The binder covers a helical stretch of its target, a type I restriction modification DNA specificity domain-containing protein from Chloroflexi bacterium 44-23. On this surface, several leucines and a tyrosine lie among charged side chains.

Target sequence: MQWSNLIQFTPSGNTSKYELKPGDVLFLAKGQENFACLVNQSRPNTLAANTFYILRARPGSILPDYLAWWLNQTSAQEWIRLNRSGSSLPFLSVSALSRIEVPIPGIEIQRKIGDLEMLRKKEADLLGLYLSKKSVLIQTVCLNAIIE

Starting design, a 77-residue minibinder: MSILRELIKNNERIIEKLKQPTGNPATRKLYAKLIKVLEREIEHYHQQIEALRELADDLGDFDDFDDDFDDFDDFDR

In silico complex, binder last:
Amino acid sequence: MQWSNLIQFTPSGNTSKYELKPGDVLFLAKGQENFACLVNQSRPNTLAANTFYILRARPGSILPDYLAWWLNQTSAQEWIRLNRSGSSLPFLSVSALSRIEVPIPGIEIQRKIGDLEMLRKKEADLLGLYLSKKSVLIQTVCLNAIIE
Amino acid sequence: MSILRELIKNNERIIEKLKQPTGNPATRKLYAKLIKVLEREIEHYHQQIEALRELADDLGDFDDFDDDFDDFDDFDR
Repeated sequence: MQWSNLIQFTPSGNTSKYELKPGDVLFLAKGQENFACLVNQSRPNTLAANTFYILRARPGSILPDYLAWWLNQTSAQEWIRLNRSGSSLPFLSVSALSRIEVPIPGIEIQRKIGDLEMLRKKEADLLGLYLSKKSVLIQTVCLNAIIE
Repeated sequence: MSILRELIKNNERIIEKLKQPTGNPATRKLYAKLIKVLEREIEHYHQQIEALRELADDLGDFDDFDDDFDDFDDFDR
């Protein structure tokens, strides 16, 4: 079963009229980086760039967080790099994107991968916050040592 | 301090997902190794919580640092 039959593509050229919904996958189609990112909150009037596709899974099809995870894996990214066009400003067409092979394992495997990816990202965010706060504390201590 | 507790909780959720049954013996072995790493990280986070509690107690004797700790204490508040 081709995965492209399981999702709705929305071209970036008409993005000012589309609201981002939880479960949408944004795909950066234009430029040197072509990553996917999961929308986890409704974002009225926030999708403005003509460089994104909105990938909206049909009910009961592929899980959106699994799809985003797969599109960011090394093999998917290598395929995207080889199939985008343009030399100075690369662009992956909807037609090209719809041809990428996406493994569709059973729903429980998709769910497990999506859950692990969410937890991996949450860990990265928490570590970033912790290091940022610790850095501020260290700098404050140093600044206080020179004030006198 | 609440951020370190959230990191512990997040690692515990990852461990929970990794303990779910799988039929592949090689995958189970990799999961067991990763669980050990995550458990070691949890122990490290507990040690960091204790170290920060000791620093907060010490700074209670030195008024000059009260403002500096408010940023840490606001993580969960």

All structures and changes in binding described here come from computation, not experiment. Each trial modifies the working design, the best one so far. Residues belong to the binder unless assigned to the target.

## Trial 1: L7A/E41D

L7 in helix 1 rests against target L126 and L127, while E41 in helix 2 sits near the like-charged target E123. The prediction makes L7A/E41D a loss for binding, and it is dropped. The variant cannot be placed reliably on the target. Alanine probably gives up hydrophobic contact while aspartate keeps the negative charge, but their effects are not separated.

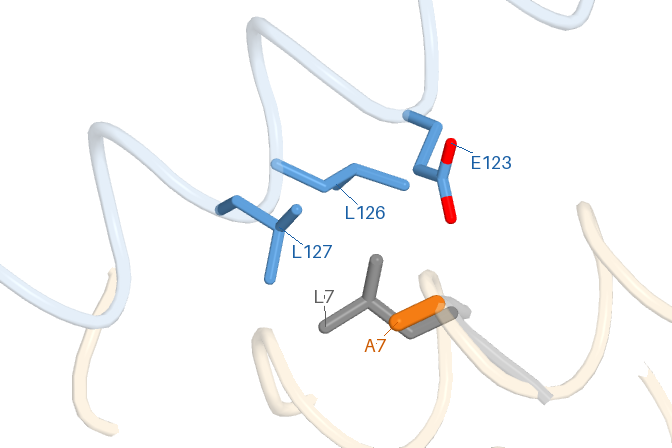
L7A overlaid on the earlier design's pose, with the old side chain gray, the new one orange and target E123, L126 and L127 blue. Each close-up shows one of several predicted models, with close polar atoms joined by dashes; the description keeps to bonds found in a majority of the models.

## Trial 2: Q48K/F72M

Q48 in helix 2 hydrogen-bonds to target Y130, and F72 in the tail contacts target K133, K134 and L137. Carrying Q48K/F72M, the binder is predicted to bind less well than the working design. No dependable complex emerges. Lysine's inability to accept a hydrogen bond from tyrosine may contribute, as may the missing aromatic ring.

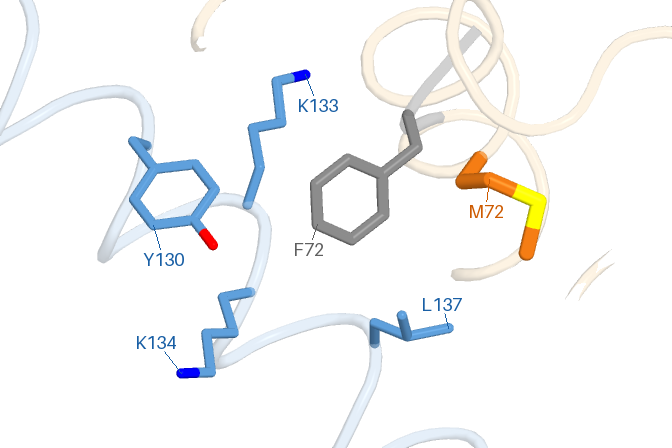
F72M superimposed on the earlier pose, with target Y130, K133, K134 and L137.

## Trial 3: E6Y/E41R/F75Q

E6 in helix 1 lies against target L126, E41 is near target E123, and F75 in the tail has no stable partner. In predicted binding, the E6Y/E41R/F75Q variant is impaired. Its position on the target is uncertain, so contacts cannot explain why. Reversing the charge at position 41 looks attractive, but any benefit is outweighed in this combination.

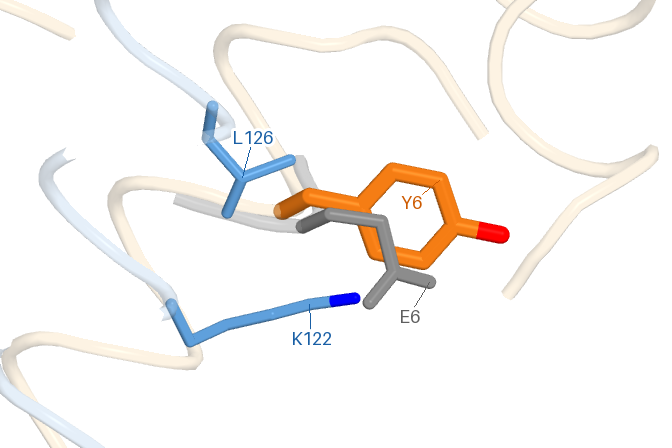
E6Y beside target K122 and L126.

## Trial 4: D68Q

D68 in the tail makes no lasting contact with the target. D68Q counts as neutral for predicted binding and is not kept. The glutamine only grazes target T140, apparently too lightly to matter.

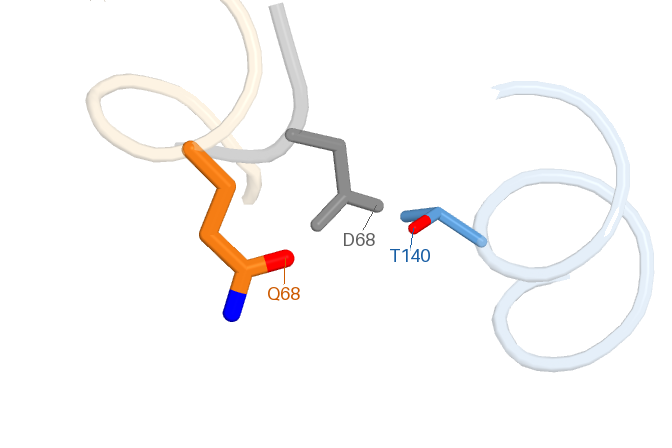
D68Q near target T140, with the old binder overlaid on the new pose.

## Trial 5: Q48E

Q48 forms a hydrogen bond from helix 2 to target Y130. With Q48E, the binder is predicted to bind better, and it becomes the working design. E48 keeps that bond. A carboxylate is generally a stronger acceptor for a tyrosine hydroxyl than an amide is, which would explain the gain and agrees with the loss in the lysine-containing variant.

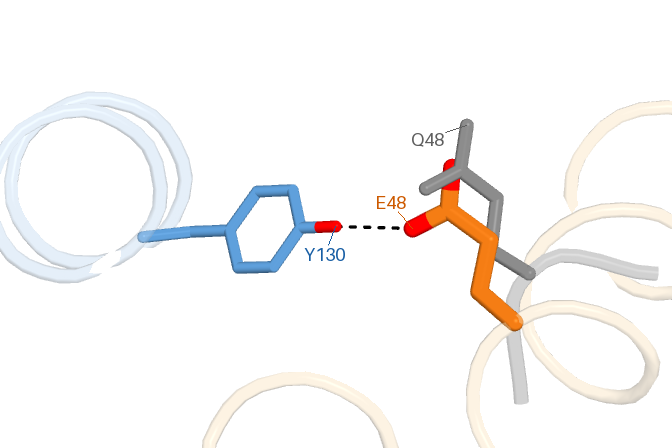
Q48E next to target Y130.

## Trial 6: N10S/Y31F/F62L

N10 in helix 1 hydrogen-bonds to the backbone of target L119 and contacts target K122. Y31 in helix 2 brushes target K112, and F62 in the tail has no regular contact. Computed binding of the N10S/Y31F/F62L variant is about unchanged, so the working design stands.

S10 still meets target K122 but loses the hydrogen bond, and R13 leaves target L119. Meanwhile F31 settles against target I109 and K112, L62 reaches target N144, I14 adds target D115 and L116, and L18 adds target K112. The gains may offset the losses.

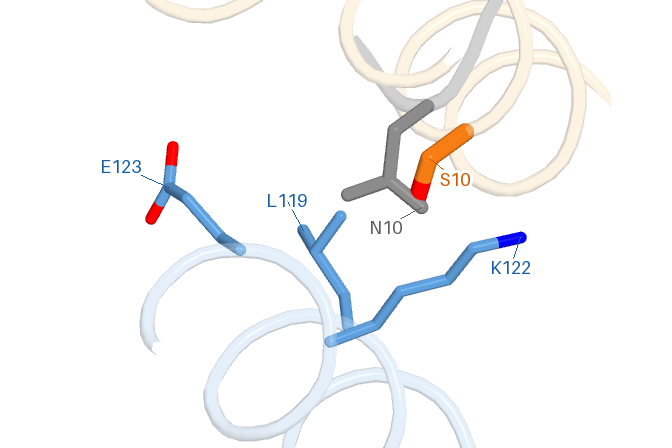
N10S with target L119, K122 and E123.

## Trial 7: L18F/Q20I

L18 in helix 1 sits against target L116, and Q20 in the following loop makes a backbone hydrogen bond with target K112. The prediction marks L18F/Q20I as a large loss for binding. No well-defined complex results. An aromatic ring may fit poorly where leucine sat, although this trial cannot apportion the loss between the substitutions.

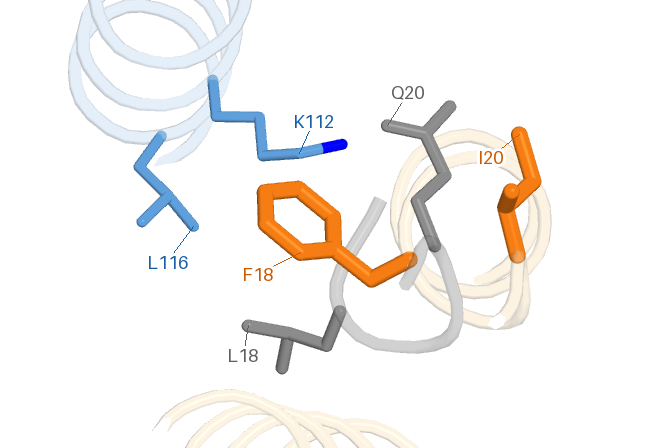
L18F/Q20I beside target K112 and L116.

## Trial 8: I14P

I14, within helix 1, touches target L119. Carrying I14P, the binder is expected to bind far more weakly than the working design, and it finds no reliable placement. Proline lacks the backbone amide hydrogen that a helix needs, so it probably distorts the segment that presents much of the interface.

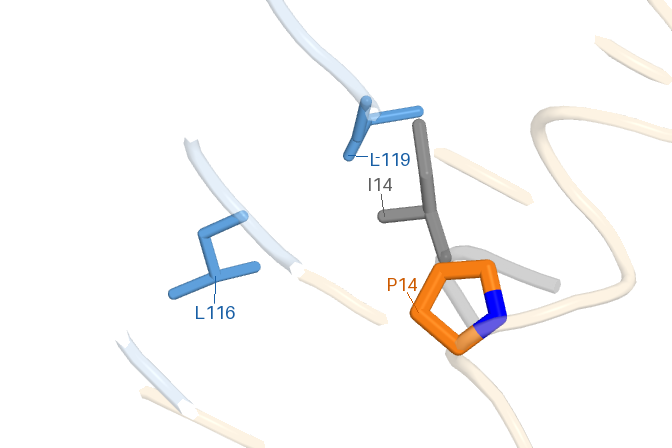
I14P with target L116 and L119.

## Trial 9: R13L/A32R

R13 in helix 1 lies on target L119, while A32 in helix 2 has no consistent target contact. In modelled binding, the R13L/A32R variant is improved, and both substitutions are carried forward.

L13 still covers target L119, and R32 finds no partner on the target. Elsewhere, F69 gains contact with target Y130 and I3 loses contact with target L126. Pairing leucine with leucine in place of a charged side chain is a plausible cause, but neither substitution is tested alone.

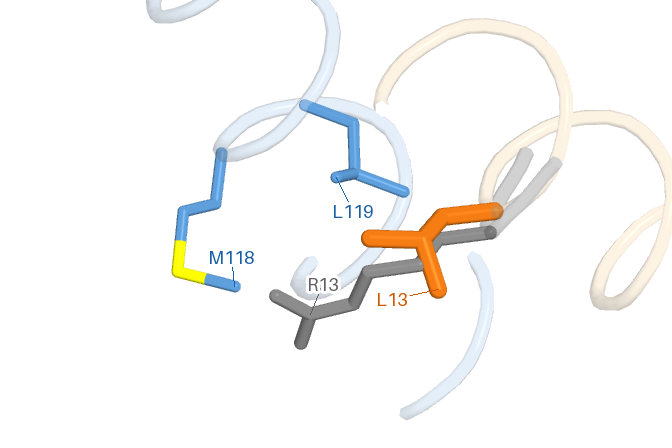
R13L near target M118 and L119.

## Trial 10: K17V/Q20I/D68Q

K17 in helix 1 contacts target D115 and L116, forming a salt bridge with the aspartate. Both K17 and Q20 make backbone hydrogen bonds with target K112, while D68 remains unengaged. K17V/Q20I/D68Q is a predicted win for binding and gives the new working design.

V17 forfeits the salt bridge but lies against target K112 as well as target D115 and L116. The backbone bonds persist, Q68 has no stable contact, and F69 loses target Y130 and K133. Nonpolar packing by valine may outweigh an exposed ion pair, though the credit belongs to the set. The presence of Q20I here also points to L18F as the likelier problem in trial 7.

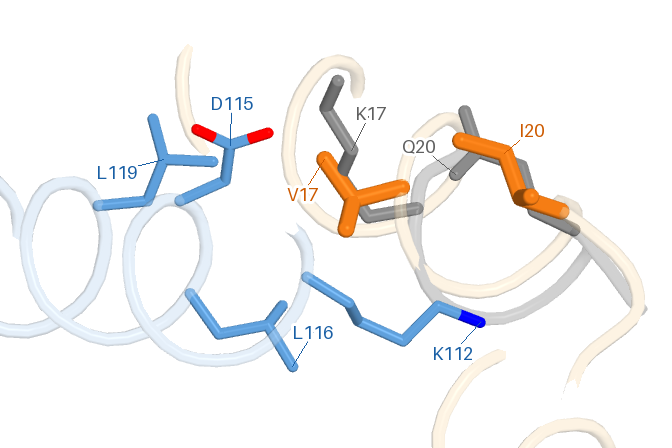
K17V/Q20I with target K112, D115, L116 and L119.

## Trial 11: L18Y/T22V

L18 contacts target L116, and T22 in the loop both touches and hydrogen-bonds to target K112. With L18Y/T22V, predicted binding falls below that of the working design. Y18 still meets target L116, and V22 contacts target E108 and I109 with a backbone hydrogen bond to target K112. Farther away, L55 loses target L137. The bulkier ring or the missing threonine hydroxyl may shift how the binder sits.

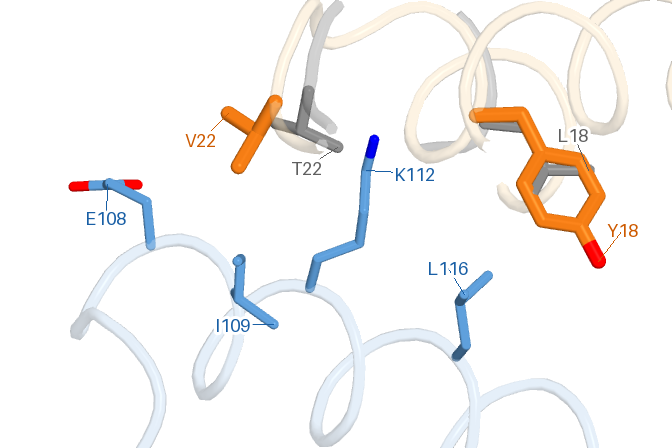
L18Y/T22V among target E108, I109, K112 and L116.

## Trial 12: D64E

D64 in the tail does not engage the target steadily. Predicted binding of the D64E variant is essentially unchanged, and it is not adopted. E64 is likewise unengaged, so the longer side chain with the same charge seems to add nothing.

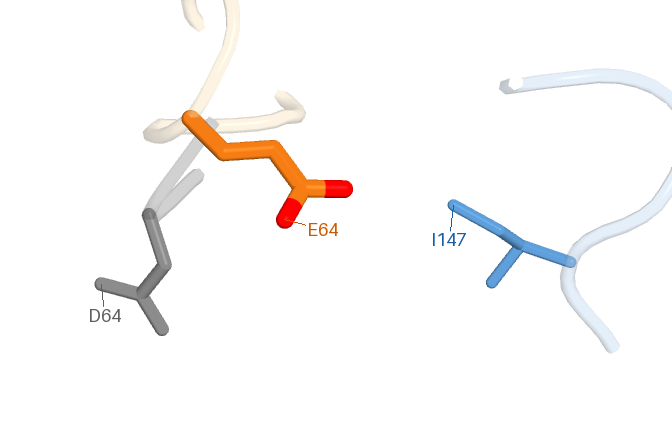
D64E with target I147.

## Trial 13: E6Q/D64E

E6 now forms a salt bridge with target K122 besides touching target L126, and D64 has no steady partner. The prediction rates E6Q/D64E neutral for binding, leaving the working design in place. Q6 keeps the leucine contact without the salt bridge, and E64 stays free. Since D64E alone is neutral, this ion pair appears to contribute little.

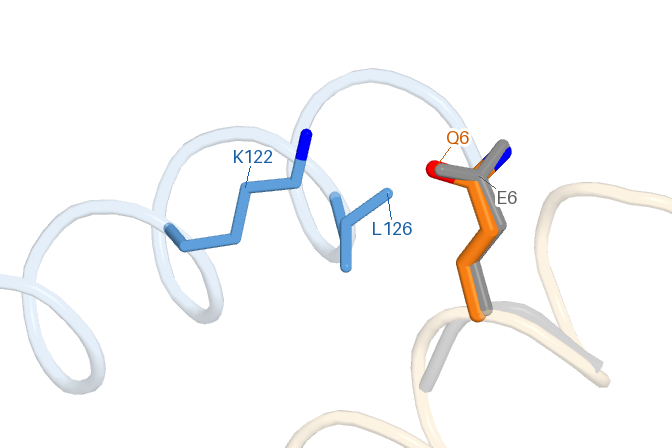
E6Q beside target K122 and L126.

## Trial 14: I3W/L4F/L18R

In helix 1, I3 nestles among target L126, L129, Y130 and K133, L4 touches target Y130, and L18 meets target L116. Carrying I3W/L4F/L18R, the binder is severely impaired in predicted binding. It adopts a different pose, in which W3 and F4 have no lasting contacts and R18 merely skims target I104. Large rings at one end of the helix and a charge at the other probably spoil its fit to the hydrophobic surface.

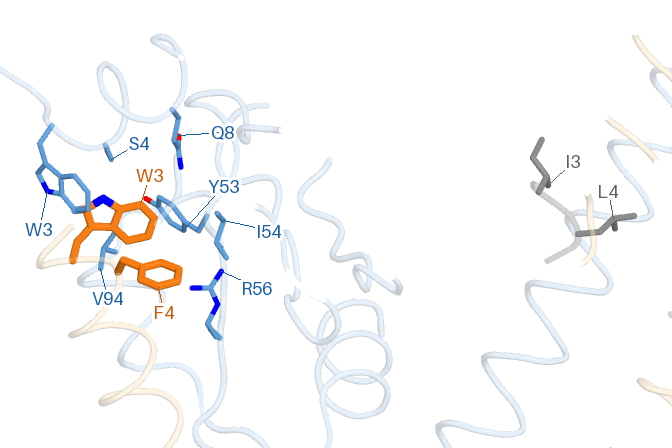
Binder substitutions I3W/L4F, with the old binder overlaid on the new pose, and target W3, S4, Q8, Y53, I54, R56 and V94.

## Trial 15: L52F

L52 in helix 2 makes only glancing contact with target Y130 and L137. In computed binding, the L52F variant is about level with the working design and is not retained. F52 rests more fully on both residues, but L7 loses contact with target E123, which may cancel the benefit.

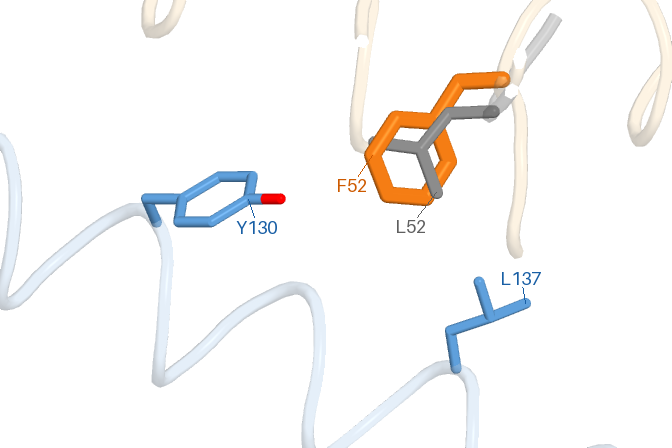
L52F with target Y130 and L137.

## Trial 16: D71E

D71 in the tail forms a salt bridge with target K133. D71E comes out neutral for predicted binding and is set aside. E71 holds no stable contact, suggesting that this salt bridge is also dispensable.

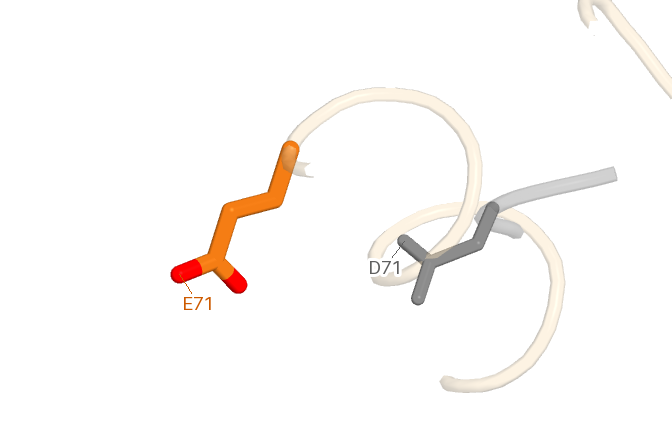
D71E, with the old binder superimposed on the new pose and no target residue near enough to draw.

## Trial 17: N11E/L55K/F62L

N11 in helix 1 lightly touches target E123, L55 in helix 2 rests on target L137, and F62 now contacts target N144. With N11E/L55K/F62L, the binder is predicted to bind far worse than the working design.

E11 presses a negative charge against target E123, K55 and L62 lack steady contacts, and L7 loses target E123. Charge repulsion and the lost leucine pairing are both plausible causes. F62L is less suspect, having appeared in a neutral combination, though in an earlier design.

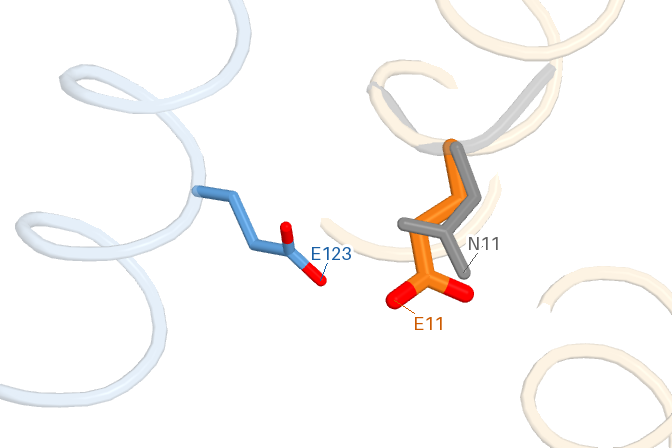
N11E next to target E123.

## The final design

The best design is the one from trial 10, carrying R13L/K17V/Q20I/A32R/Q48E/D68Q. It is predicted to bind far better than the starting design, and its interface is modelled with confidence.

Final sequence: MSILRELIKNNELIIEVLKIPTGNPATRKLYRKLIKVLEREIEHYHQEIEALRELADDLGDFDDFDDQFDDFDDFDR

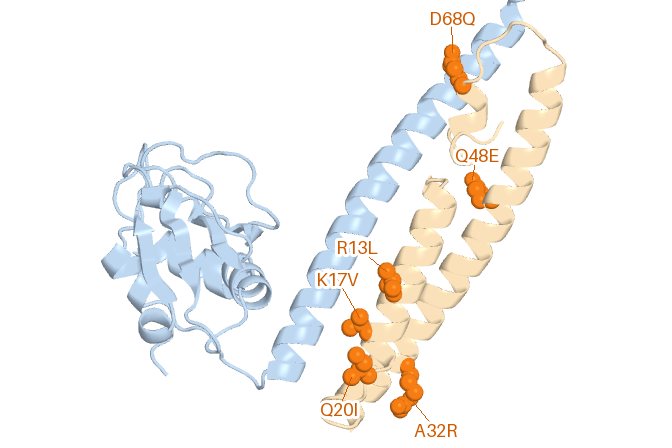
The final complex, with the target pale blue, the binder pale orange and side chains that differ from the start as orange spheres.

## What the target wants from a binder

The predictions favor an unbroken helix 1 with an aliphatic face. I3, L4 and L7 cover the patch around target L126, L127 and Y130, while L13, I14, V17 and L18 cover target L116 and L119. Hydrogen bonds link N10 to the backbone of target L119, and V17, I20 and T22 to target K112.

On helix 2, they favor glutamate at position 48 opposite target Y130, the only gain traced to a single substitution. L55 and the tail's F62, F65, F69 and F72 extend nonpolar contact from target L137 to I147. Salt bridges from positions 6, 17 and 71 appear expendable.

The predictions argue against proline within helix 1. With less certainty, because these substitutions come in groups, they also disfavor a small residue at position 7, large rings at 3, 4 or 18, positive charge at 18, 48 or 55, and an added acid facing target E123.